# Reading a Mixed Surface: Binder Design Against a DUF302 Domain

How does a small protein grip a surface that offers greasy patches, exposed backbone and positive charge almost side by side? That is the problem posed by this DUF302 domain-containing protein from Alphaproteobacteria. Every structure and every outcome below comes from a structure prediction model; none of the binding has been tested in an assay.

Target sequence: MQVIPSSQSFDKLVESLKTAIASHKMGLVTQACGSCGAKAQGYDIPGNFVAGVFRNDFARRLFAIHVPAGIEAPIRFYVTENADGTATLTYRLPSAIFAAYEVPALAPLGTELDEIFTAITKDAVK

Starting binder, 70 residues: MRYLARILNLDSDEDAEFEEYFDDDDDALKAAFKELKRLGAYLFAKMGDYYYNYYDKEGNFFIAHIEPLQ

A model of the two together, with the target as the first chain:
Amino acid sequence: MQVIPSSQSFDKLVESLKTAIASHKMGLVTQACGSCGAKAQGYDIPGNFVAGVFRNDFARRLFAIHVPAGIEAPIRFYVTENADGTATLTYRLPSAIFAAYEVPALAPLGTELDEIFTAITKDAVK
Amino acid sequence: MRYLARILNLDSDEDAEFEEYFDDDDDALKAAFKELKRLGAYLFAKMGDYYYNYYDKEGNFFIAHIEPLQ
């Protein structure tokens, strides 16, 4: 579990994350803003946002190696608002996610994705 | 405030299909959408005010993204 604090507000970190995903040529294909849904229903809770990250070529490689591991795609980033008004970026390393399947052929794909997710994180949190 | 408009083809190794600067985010969006129409791509999903997923008939996955600068 990678837990990366940022001095940015929740809204700013969400937008910085989306920019970083695009800049690293990954697709933001799913999202959920739990705090947005709560607010619409009259509940004011700390910011809560999930982003699912995907790209066709990586997905095809994943499926060709081990179809059951496909449930992990899109791999998610998680943004939460801290009590002091800053925000935290959380994700699991793709290599750690894939290691649980005990399929050695997944390891190179996991390592390659780790580099991309680390680079996205570095740019998102500045 | 300045805005950077980009169109990225995620199924290609090439640089951005489109990359231009604007003073106004509406102008940036209009330009990106116009270029995606020229490319024959159709809107698949809005992922935010500044992030749009497009596909073309060949299955290429495009992103239209607007980055606010400063």

The site combines a target helix (Glu15, Lys18, Thr19, Ala22, Ser23), a strand running from Gly27 to Gln31, and loops carrying Lys25, Met26 and Arg55. Small and greasy residues call for snug nonpolar partners, the strand's backbone calls for hydrogen bonds, and the lysines and arginine make charge matter. Each round applies a set of swaps to the parent sequence, meaning the best design so far.

## Strand 1, the loop and strand 4

Problem: The first round is L8I/L10Q/Y51M/H65F. In the parent sequence, binder Leu8 packs on target Ala22, and Leu10 on Lys25, Met26 and Arg55. Tyr51 packs on Lys18, Ala22 and Leu28 and hydrogen bonds to the backbone of Met26 and Leu28. His65 packs on Thr19 and Ala22 and hydrogen bonds to Thr19. I only have budget for variants that improve binding. Does this one qualify?

Solution: It doesn't; predicted binding goes down, and the parent stays. Gln10 now hydrogen bonds to the backbone of target Lys25 and Phe54, but Met51 and Phe65 have lost the hydrogen bonds of the residues they replace. A likely reason is that these nonpolar side chains leave polar partners unsatisfied, though four swaps came together.

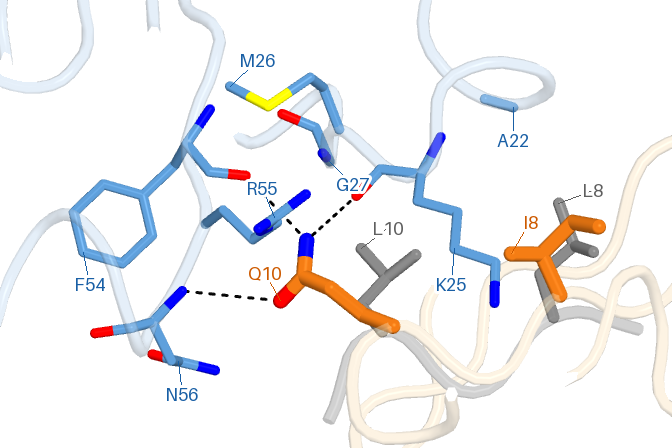
Close-up of L10Q and L8I, with target Ala22, Lys25, Met26, Gly27, Phe54, Arg55 and Asn56. These views use one predicted model apiece and draw its polar contacts as dashes; the discussion ignores those that don't recur across predictions.

Problem: Next comes N9S/E14R/Y51K/F61A. Binder Asn9 and Glu14 each hydrogen bond to target Lys25 through their own backbone, Tyr51 makes the contacts just described, and Phe61 packs on Gly27 and Val29. Determine whether the variant retains, exceeds or falls short of the parent's binding.

Solution: It falls far short, by prediction, and is dropped. The model finds no dependable docked arrangement, so there are no new contacts to read. One plausible factor is charge: Lys51 would sit where Tyr51 packed on target Lys18, and like charges repel.

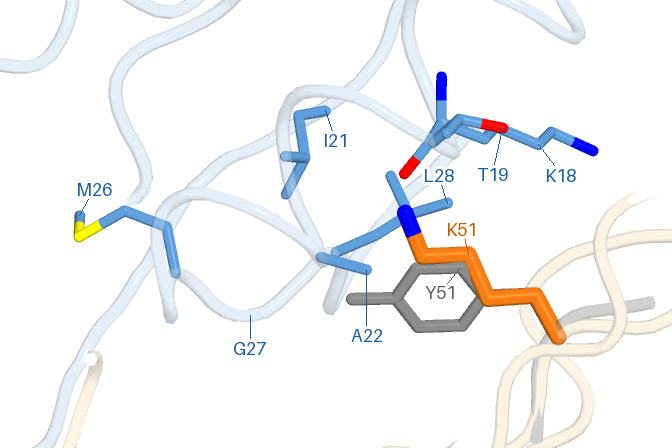
Close-up of Y51K, laid onto the earlier design's pose, with target Lys18, Thr19, Ile21, Ala22, Met26, Gly27 and Leu28.

Problem: Now take N9E/D13Y/Y51I. Asn9 and Tyr51 have the roles already seen, while binder Asp13 only grazes target Lys25. Is this variant going to bind the target worse?

Solution: Yes, much worse, according to the model, and the parent is kept. Again no reliable pose emerges. Isoleucine is greasy but cannot hydrogen bond through its side chain as Tyr51 does, which may contribute; the round cannot separate that from the other two swaps.

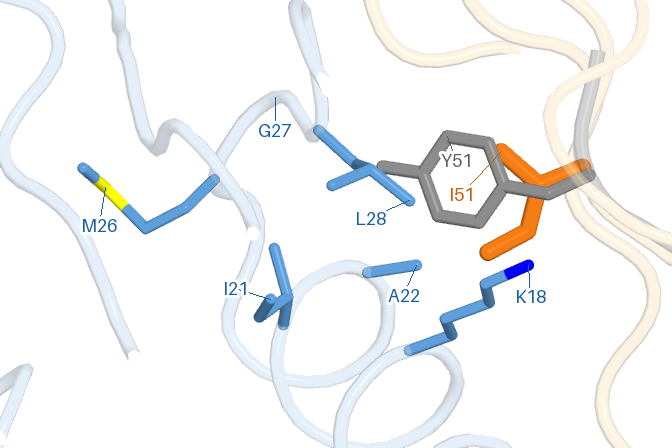
Close-up of Y51I, with target Lys18, Ile21, Ala22, Met26, Gly27 and Leu28.

## Strand 1 against the target helix

Problem: Hey, L8F/F44H/Q70N: good idea or bad idea for binding? Binder Leu8 packs on target Ala22. Phe44 and Gln70 have no steady contact with the target.

Solution: Good idea; predicted affinity rises, and this becomes the new parent sequence. Phe8 still packs on Ala22, while Asp11 loses a hydrogen bond to Asn56 and Phe61 loses its contact with Gly27. The larger aromatic side chain may cover the helix better. It is the only one of the three swaps at the interface, but it was not tested alone.

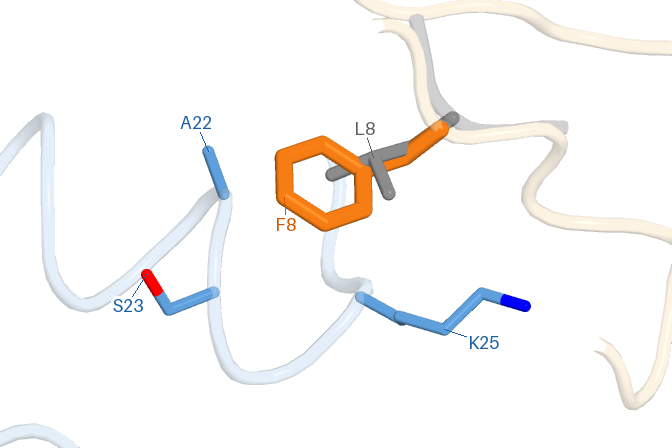
Close-up of L8F, with target Ala22, Ser23 and Lys25.

## The loop beside Lys25 and Arg55

Problem: The round L10Y/Y55F/E67Q starts from a Leu10 that packs on target Lys25, Met26 and Arg55. Binder Tyr55 grazes Asn56, and Glu67 packs on Thr19. Assess whether the variant damages binding to the target.

Solution: It does; predicted binding suffers badly, and the parent stands. Tyr10 reaches Gly27, Val29, Phe54, Arg55 and Asn56, and Asp15 gains a salt bridge with Lys25. Yet the backbone hydrogen bonds from Ser12 and Glu14 to Lys25 disappear, as does His65's bond to Thr19. The bulkier ring may be disturbing the loop, so more contacts need not mean a better fit.

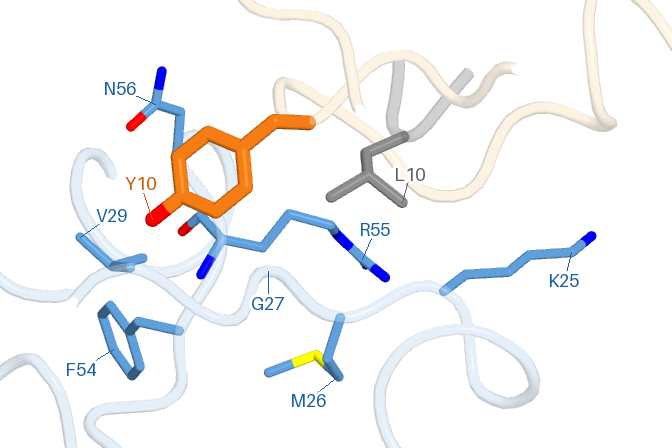
Close-up of L10Y, with target Lys25, Met26, Gly27, Val29, Phe54, Arg55 and Asn56.

Problem: Consider D15N/Y55M/F61A. Binder Asp15 grazes target Lys25, Tyr55 grazes Asn56, and Phe61 packs on Val29. With budget only for improvements, does this qualify?

Solution: It doesn't; predicted binding is flat, so the parent carries on. Asn15 and Met55 have no steady contact, and Ala61 merely brushes Asn56. Perhaps the lost contacts contributed little, or small effects cancel out.

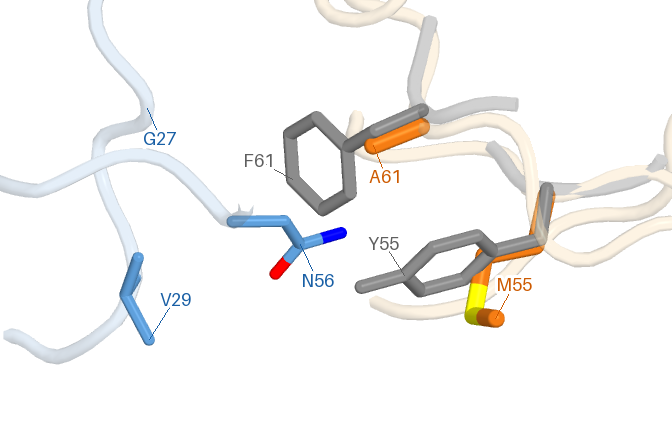
Close-up of F61A and Y55M, with target Gly27, Val29 and Asn56.

Problem: L10F/D15E/F61V returns to the same three contact points: Leu10 on target Lys25, Met26 and Arg55, Asp15 near Lys25, and Phe61 on Val29. Does it retain, exceed or fall short of the parent's binding?

Solution: It falls far short in the prediction and is set aside. Phe10 touches Gly27, Val29, Phe54, Arg55 and Asn56, while Val61 only brushes Asn56. Arg6's hydrogen bond to Ser23 and Ser12's backbone bond to Lys25 are lost. As with tyrosine, an aromatic ring at position 10 may simply be too bulky.

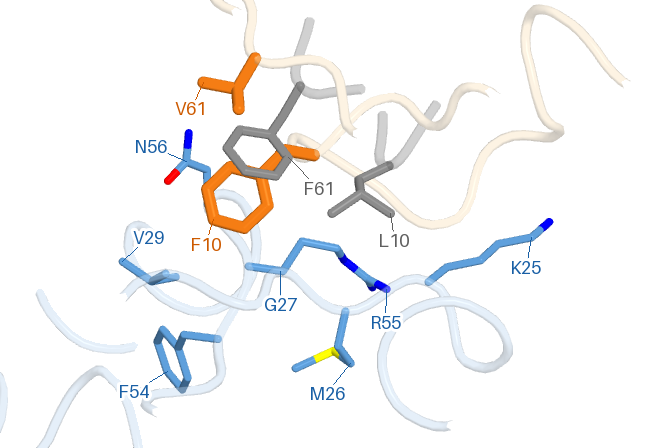
Close-up of L10F and F61V, with target Lys25, Met26, Gly27, Val29, Phe54, Arg55 and Asn56.

## Strands 4 and 5 along the helix

Problem: In Y51H/H65N/E67Q, binder Tyr51 starts out packed on target Lys18, Ala22 and Leu28, with a hydrogen bond to Leu28's backbone. His65 packs on Thr19 and Ala22 and hydrogen bonds to Thr19, and Glu67 packs on Thr19. Is this variant going to bind worse?

Solution: No, better, the model predicts, and it becomes the parent sequence. His51 hydrogen bonds to Glu15 and packs on Lys18, Asn65 packs on Ala22, and Gln67 stays on Thr19. Histidine may suit position 51 because it is aromatic yet polar, but the three swaps share the credit.

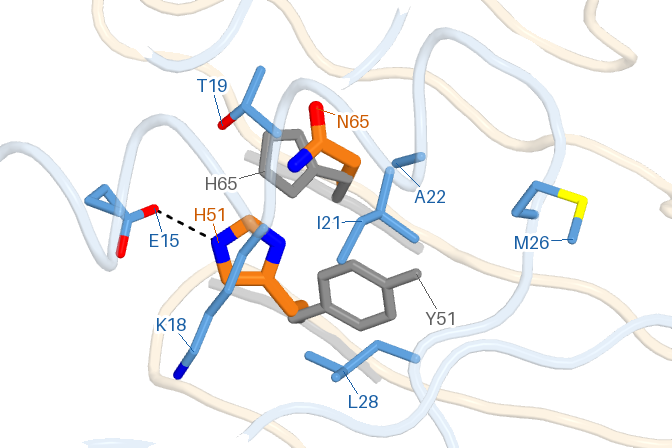
Close-up of Y51H and H65N, with target Glu15, Lys18, Thr19, Ile21, Ala22, Met26 and Leu28.

Problem: Hey, F8R/D11E/F61V/Q67E: good or bad for binding? Binder Phe8 packs on target Ala22, Ser23 and Lys25, Asp11 hydrogen bonds to Asn56, Phe61 packs on Gly27 and Val29, and Gln67 packs on Thr19.

Solution: Bad idea; predicted binding drops sharply, and the parent remains. No trustworthy pose is found. Arg8 would put positive charge where Phe8 packed against Lys25, a plausible source of repulsion.

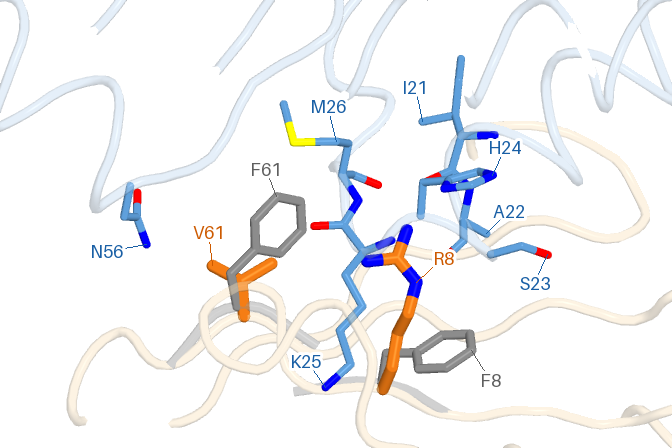
Close-up of F8R and F61V, laid onto the earlier design's pose, with target Ile21, Ala22, Ser23, His24, Lys25, Met26 and Asn56.

## The scaffold and strand 5

Problem: A16V/L36I/P68M alters three binder residues, in a loop, a helix and strand 5, none with a steady target contact. Assess whether it damages binding.

Solution: It doesn't; predicted binding improves, giving a new parent. The new residues still don't touch the target. Asn9 regains its backbone hydrogen bond to Lys25, while Asp11 loses its bond to Asn56. These contacts don't explain the gain.

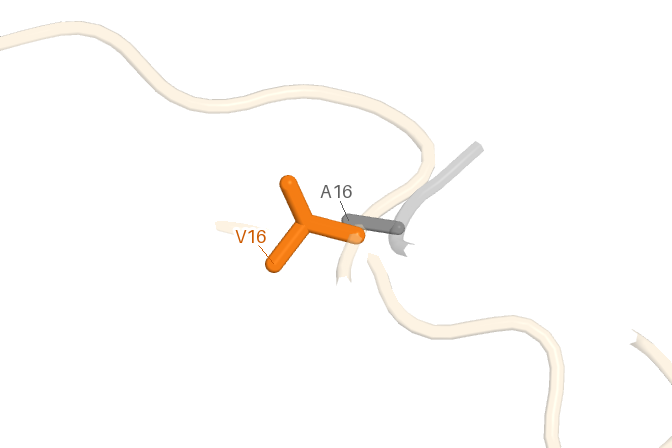
Close-up of A16V, with no target residue close enough to be drawn.

Problem: D26K/Y54F/K57D/F61M changes three binder residues away from the target, plus Phe61, which packs on target Val29. Does it earn a place in a budget reserved for improvements?

Solution: It qualifies; predicted binding goes up, and the parent sequence is updated. Met61 still packs on Val29, though Ile63 loses contact with Ala22. Methionine keeps a nonpolar partner there, which fits the result without proving that this swap drives it.

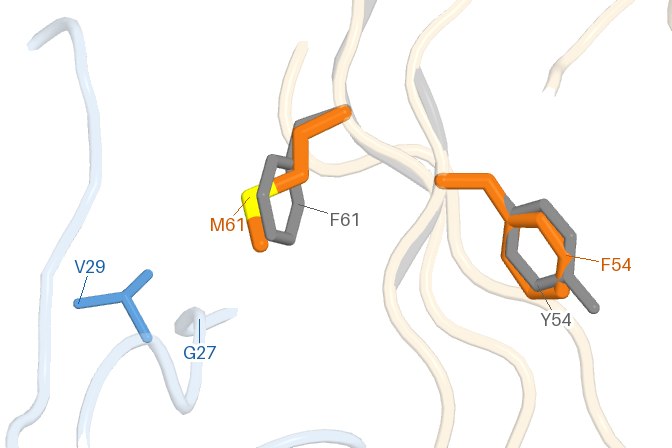
Close-up of F61M and Y54F, with target Gly27 and Val29.

## Strand 1, strand 3 and the loop

Problem: F8W/S12N/G59P replaces binder Phe8, packed on target Ala22, Ser23 and Lys25; Ser12, whose backbone hydrogen bonds to Lys25; and Gly59, which grazes Asn56. Determine how its binding compares with the parent's.

Solution: It falls far short, by prediction, and is discarded. Trp8 keeps all three of Phe8's contacts, but the backbone bonds from residues 9 and 12 to Lys25 are gone. Trp's extra bulk may be part of the trouble, though the other swaps could be too.

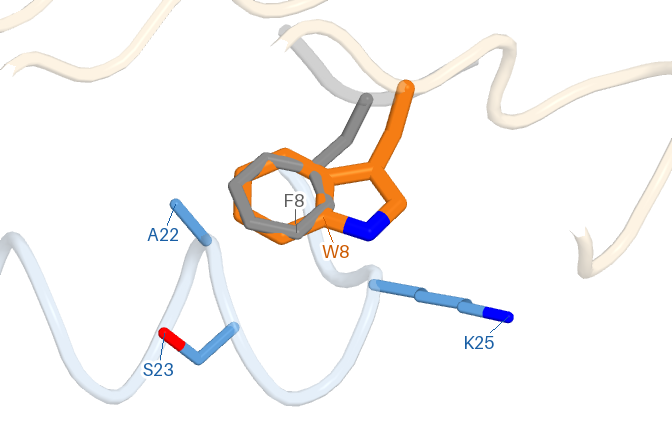
Close-up of F8W, with target Ala22, Ser23 and Lys25.

Problem: L10P/E14W/M47P/N53S touches four contact positions. Leu10 and Glu14 hold the loop as before. Binder Met47 packs on target Leu28, Val29, Thr30 and Gln31, with backbone hydrogen bonds to Lys18 and Gln31, and Asn53's side chain hydrogen bonds to Leu28's backbone. Will the variant bind worse?

Solution: Yes, far worse, the model expects, so the parent is unchanged. No pose can be relied on. Proline is a poor fit for backbone hydrogen bonding in a strand, a likely problem at position 47.

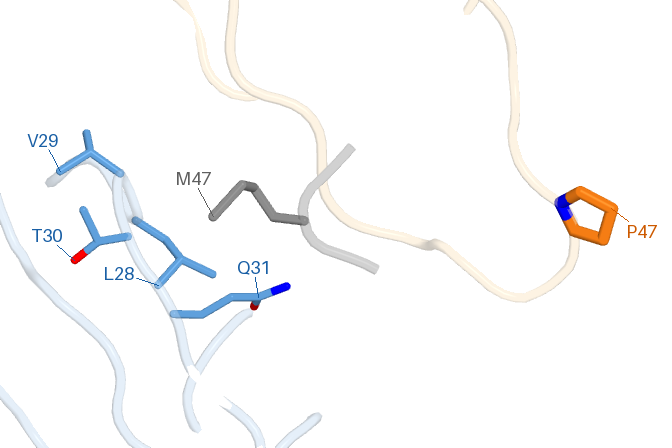
Close-up of M47P, laid onto the earlier design's pose, with target Leu28, Val29, Thr30 and Gln31.

Problem: Hey, Y50G/N53E/M61L: good idea or bad? Binder Tyr50 grazes target Glu15, Asn53 bonds to Leu28's backbone, and Met61 packs on Val29.

Solution: Bad idea; the predicted loss is large, and the parent holds. Once more, the docking is too uncertain to interpret. Glutamate is larger than asparagine and charged, so it may not fill Asn53's role, but no swap is isolated.

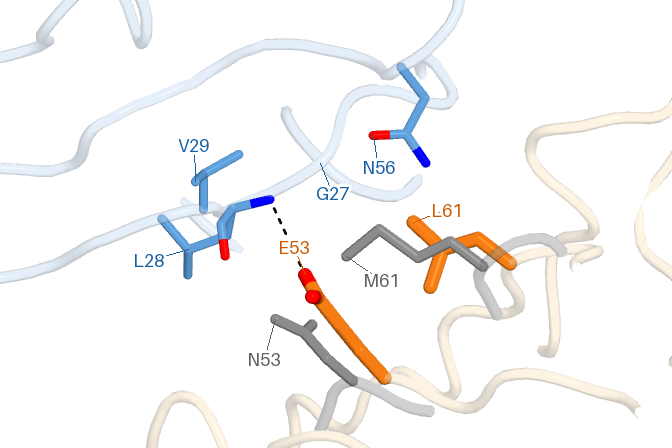
Close-up of N53E and M61L, with target Gly27, Leu28, Val29 and Asn56.

Problem: L10E/S12E/G59T places two acids in the binder loop where Leu10 packs on target Lys25, Met26 and Arg55 and Ser12's backbone bonds to Lys25. Gly59 grazes Asn56. Does this damage binding?

Solution: It does; predicted binding suffers heavily, and the parent stays. There is no dependable pose. Opposite charges near Lys25 and Arg55 might look attractive, but they don't rescue this set, perhaps because Leu10's nonpolar packing is lost.

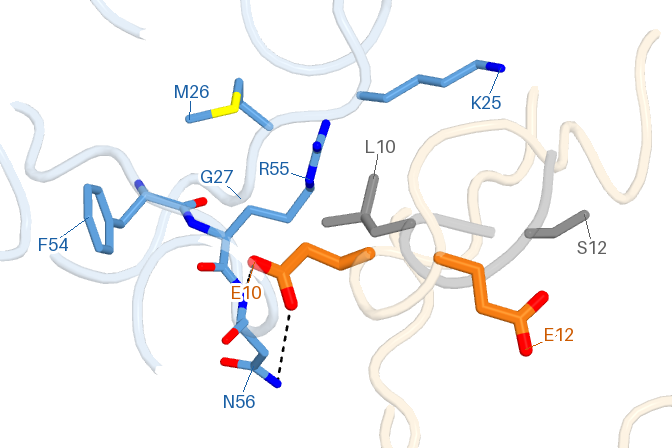
Close-up of L10E and S12E, with target Lys25, Met26, Gly27, Phe54, Arg55 and Asn56.

Problem: L10R/D11G/E14R/M61D again changes Leu10, along with Glu14, whose backbone bonds to target Lys25, and Met61, which packs on Val29. Binder Asp11 has no steady contact. Does the set qualify as an improvement?

Solution: It doesn't; predicted binding falls a long way, and the parent is retained. Arg10 keeps Lys25 and Met26 but loses Arg55, Arg14 keeps its backbone bond, and Asp61 only brushes Asn56. Added positive charge beside Lys25 and Arg55 is a reasonable suspect.

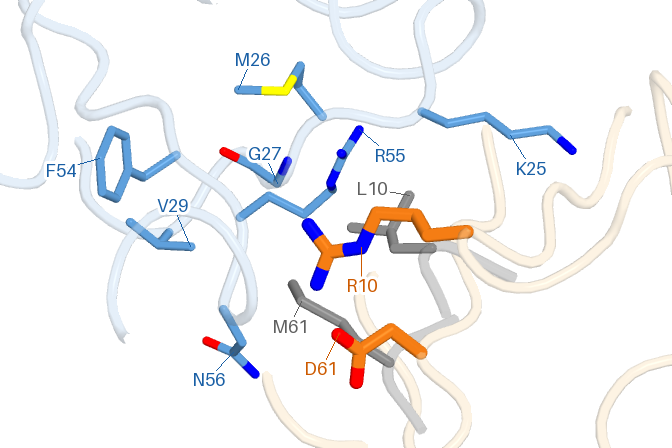
Close-up of L10R and M61D, with target Lys25, Met26, Gly27, Val29, Phe54, Arg55 and Asn56.

## What this target wants from a binder

The overall best is the parent sequence left by D26K/Y54F/K57D/F61M, predicted to bind far better than the starting design.

Final design: MRYLARIFNLDSDEDVEFEEYFDDDKDALKAAFKEIKRLGAYLHAKMGDYHYNFYDDEGNMFIANIQMLN

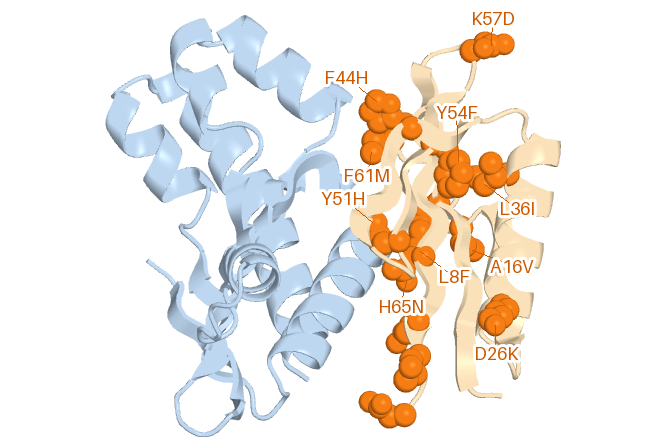
The whole final complex, target pale blue and binder pale orange, with side chains that differ from the start as orange spheres.

The predictions favor a nonpolar side chain of the right size at two binder positions. At position 8, phenylalanine appears in an improved set, whereas isoleucine, arginine and tryptophan appear in losing ones. At position 10, leucine outlasts every replacement tried: glutamine, tyrosine, phenylalanine, proline, glutamate and arginine. Avoid bulk or charge there, even when it seems to add contacts.

Position 51, facing target Lys18, favors histidine; methionine, lysine and isoleucine all came in weaker sets. Nearby, Asn65 and Gln67 supply polar contacts to Thr19, while Asn53 reaches Leu28's backbone, and both of its replacements accompanied large losses. Met47 covers the target strand and bonds through its backbone, so proline is best avoided. Residues 9, 12 and 14 also meet Lys25 through their backbones, so the loop's shape probably matters as much as its side chains.

Position 61 is less clear. Methionine against Val29 belongs to the best design, and alanine was once tolerated, but valine, leucine and aspartate appeared only in losing sets. Since swaps always came in groups, these are preferences to test one at a time. Changes away from the interface also accompanied gains, so contacts alone don't tell the whole story.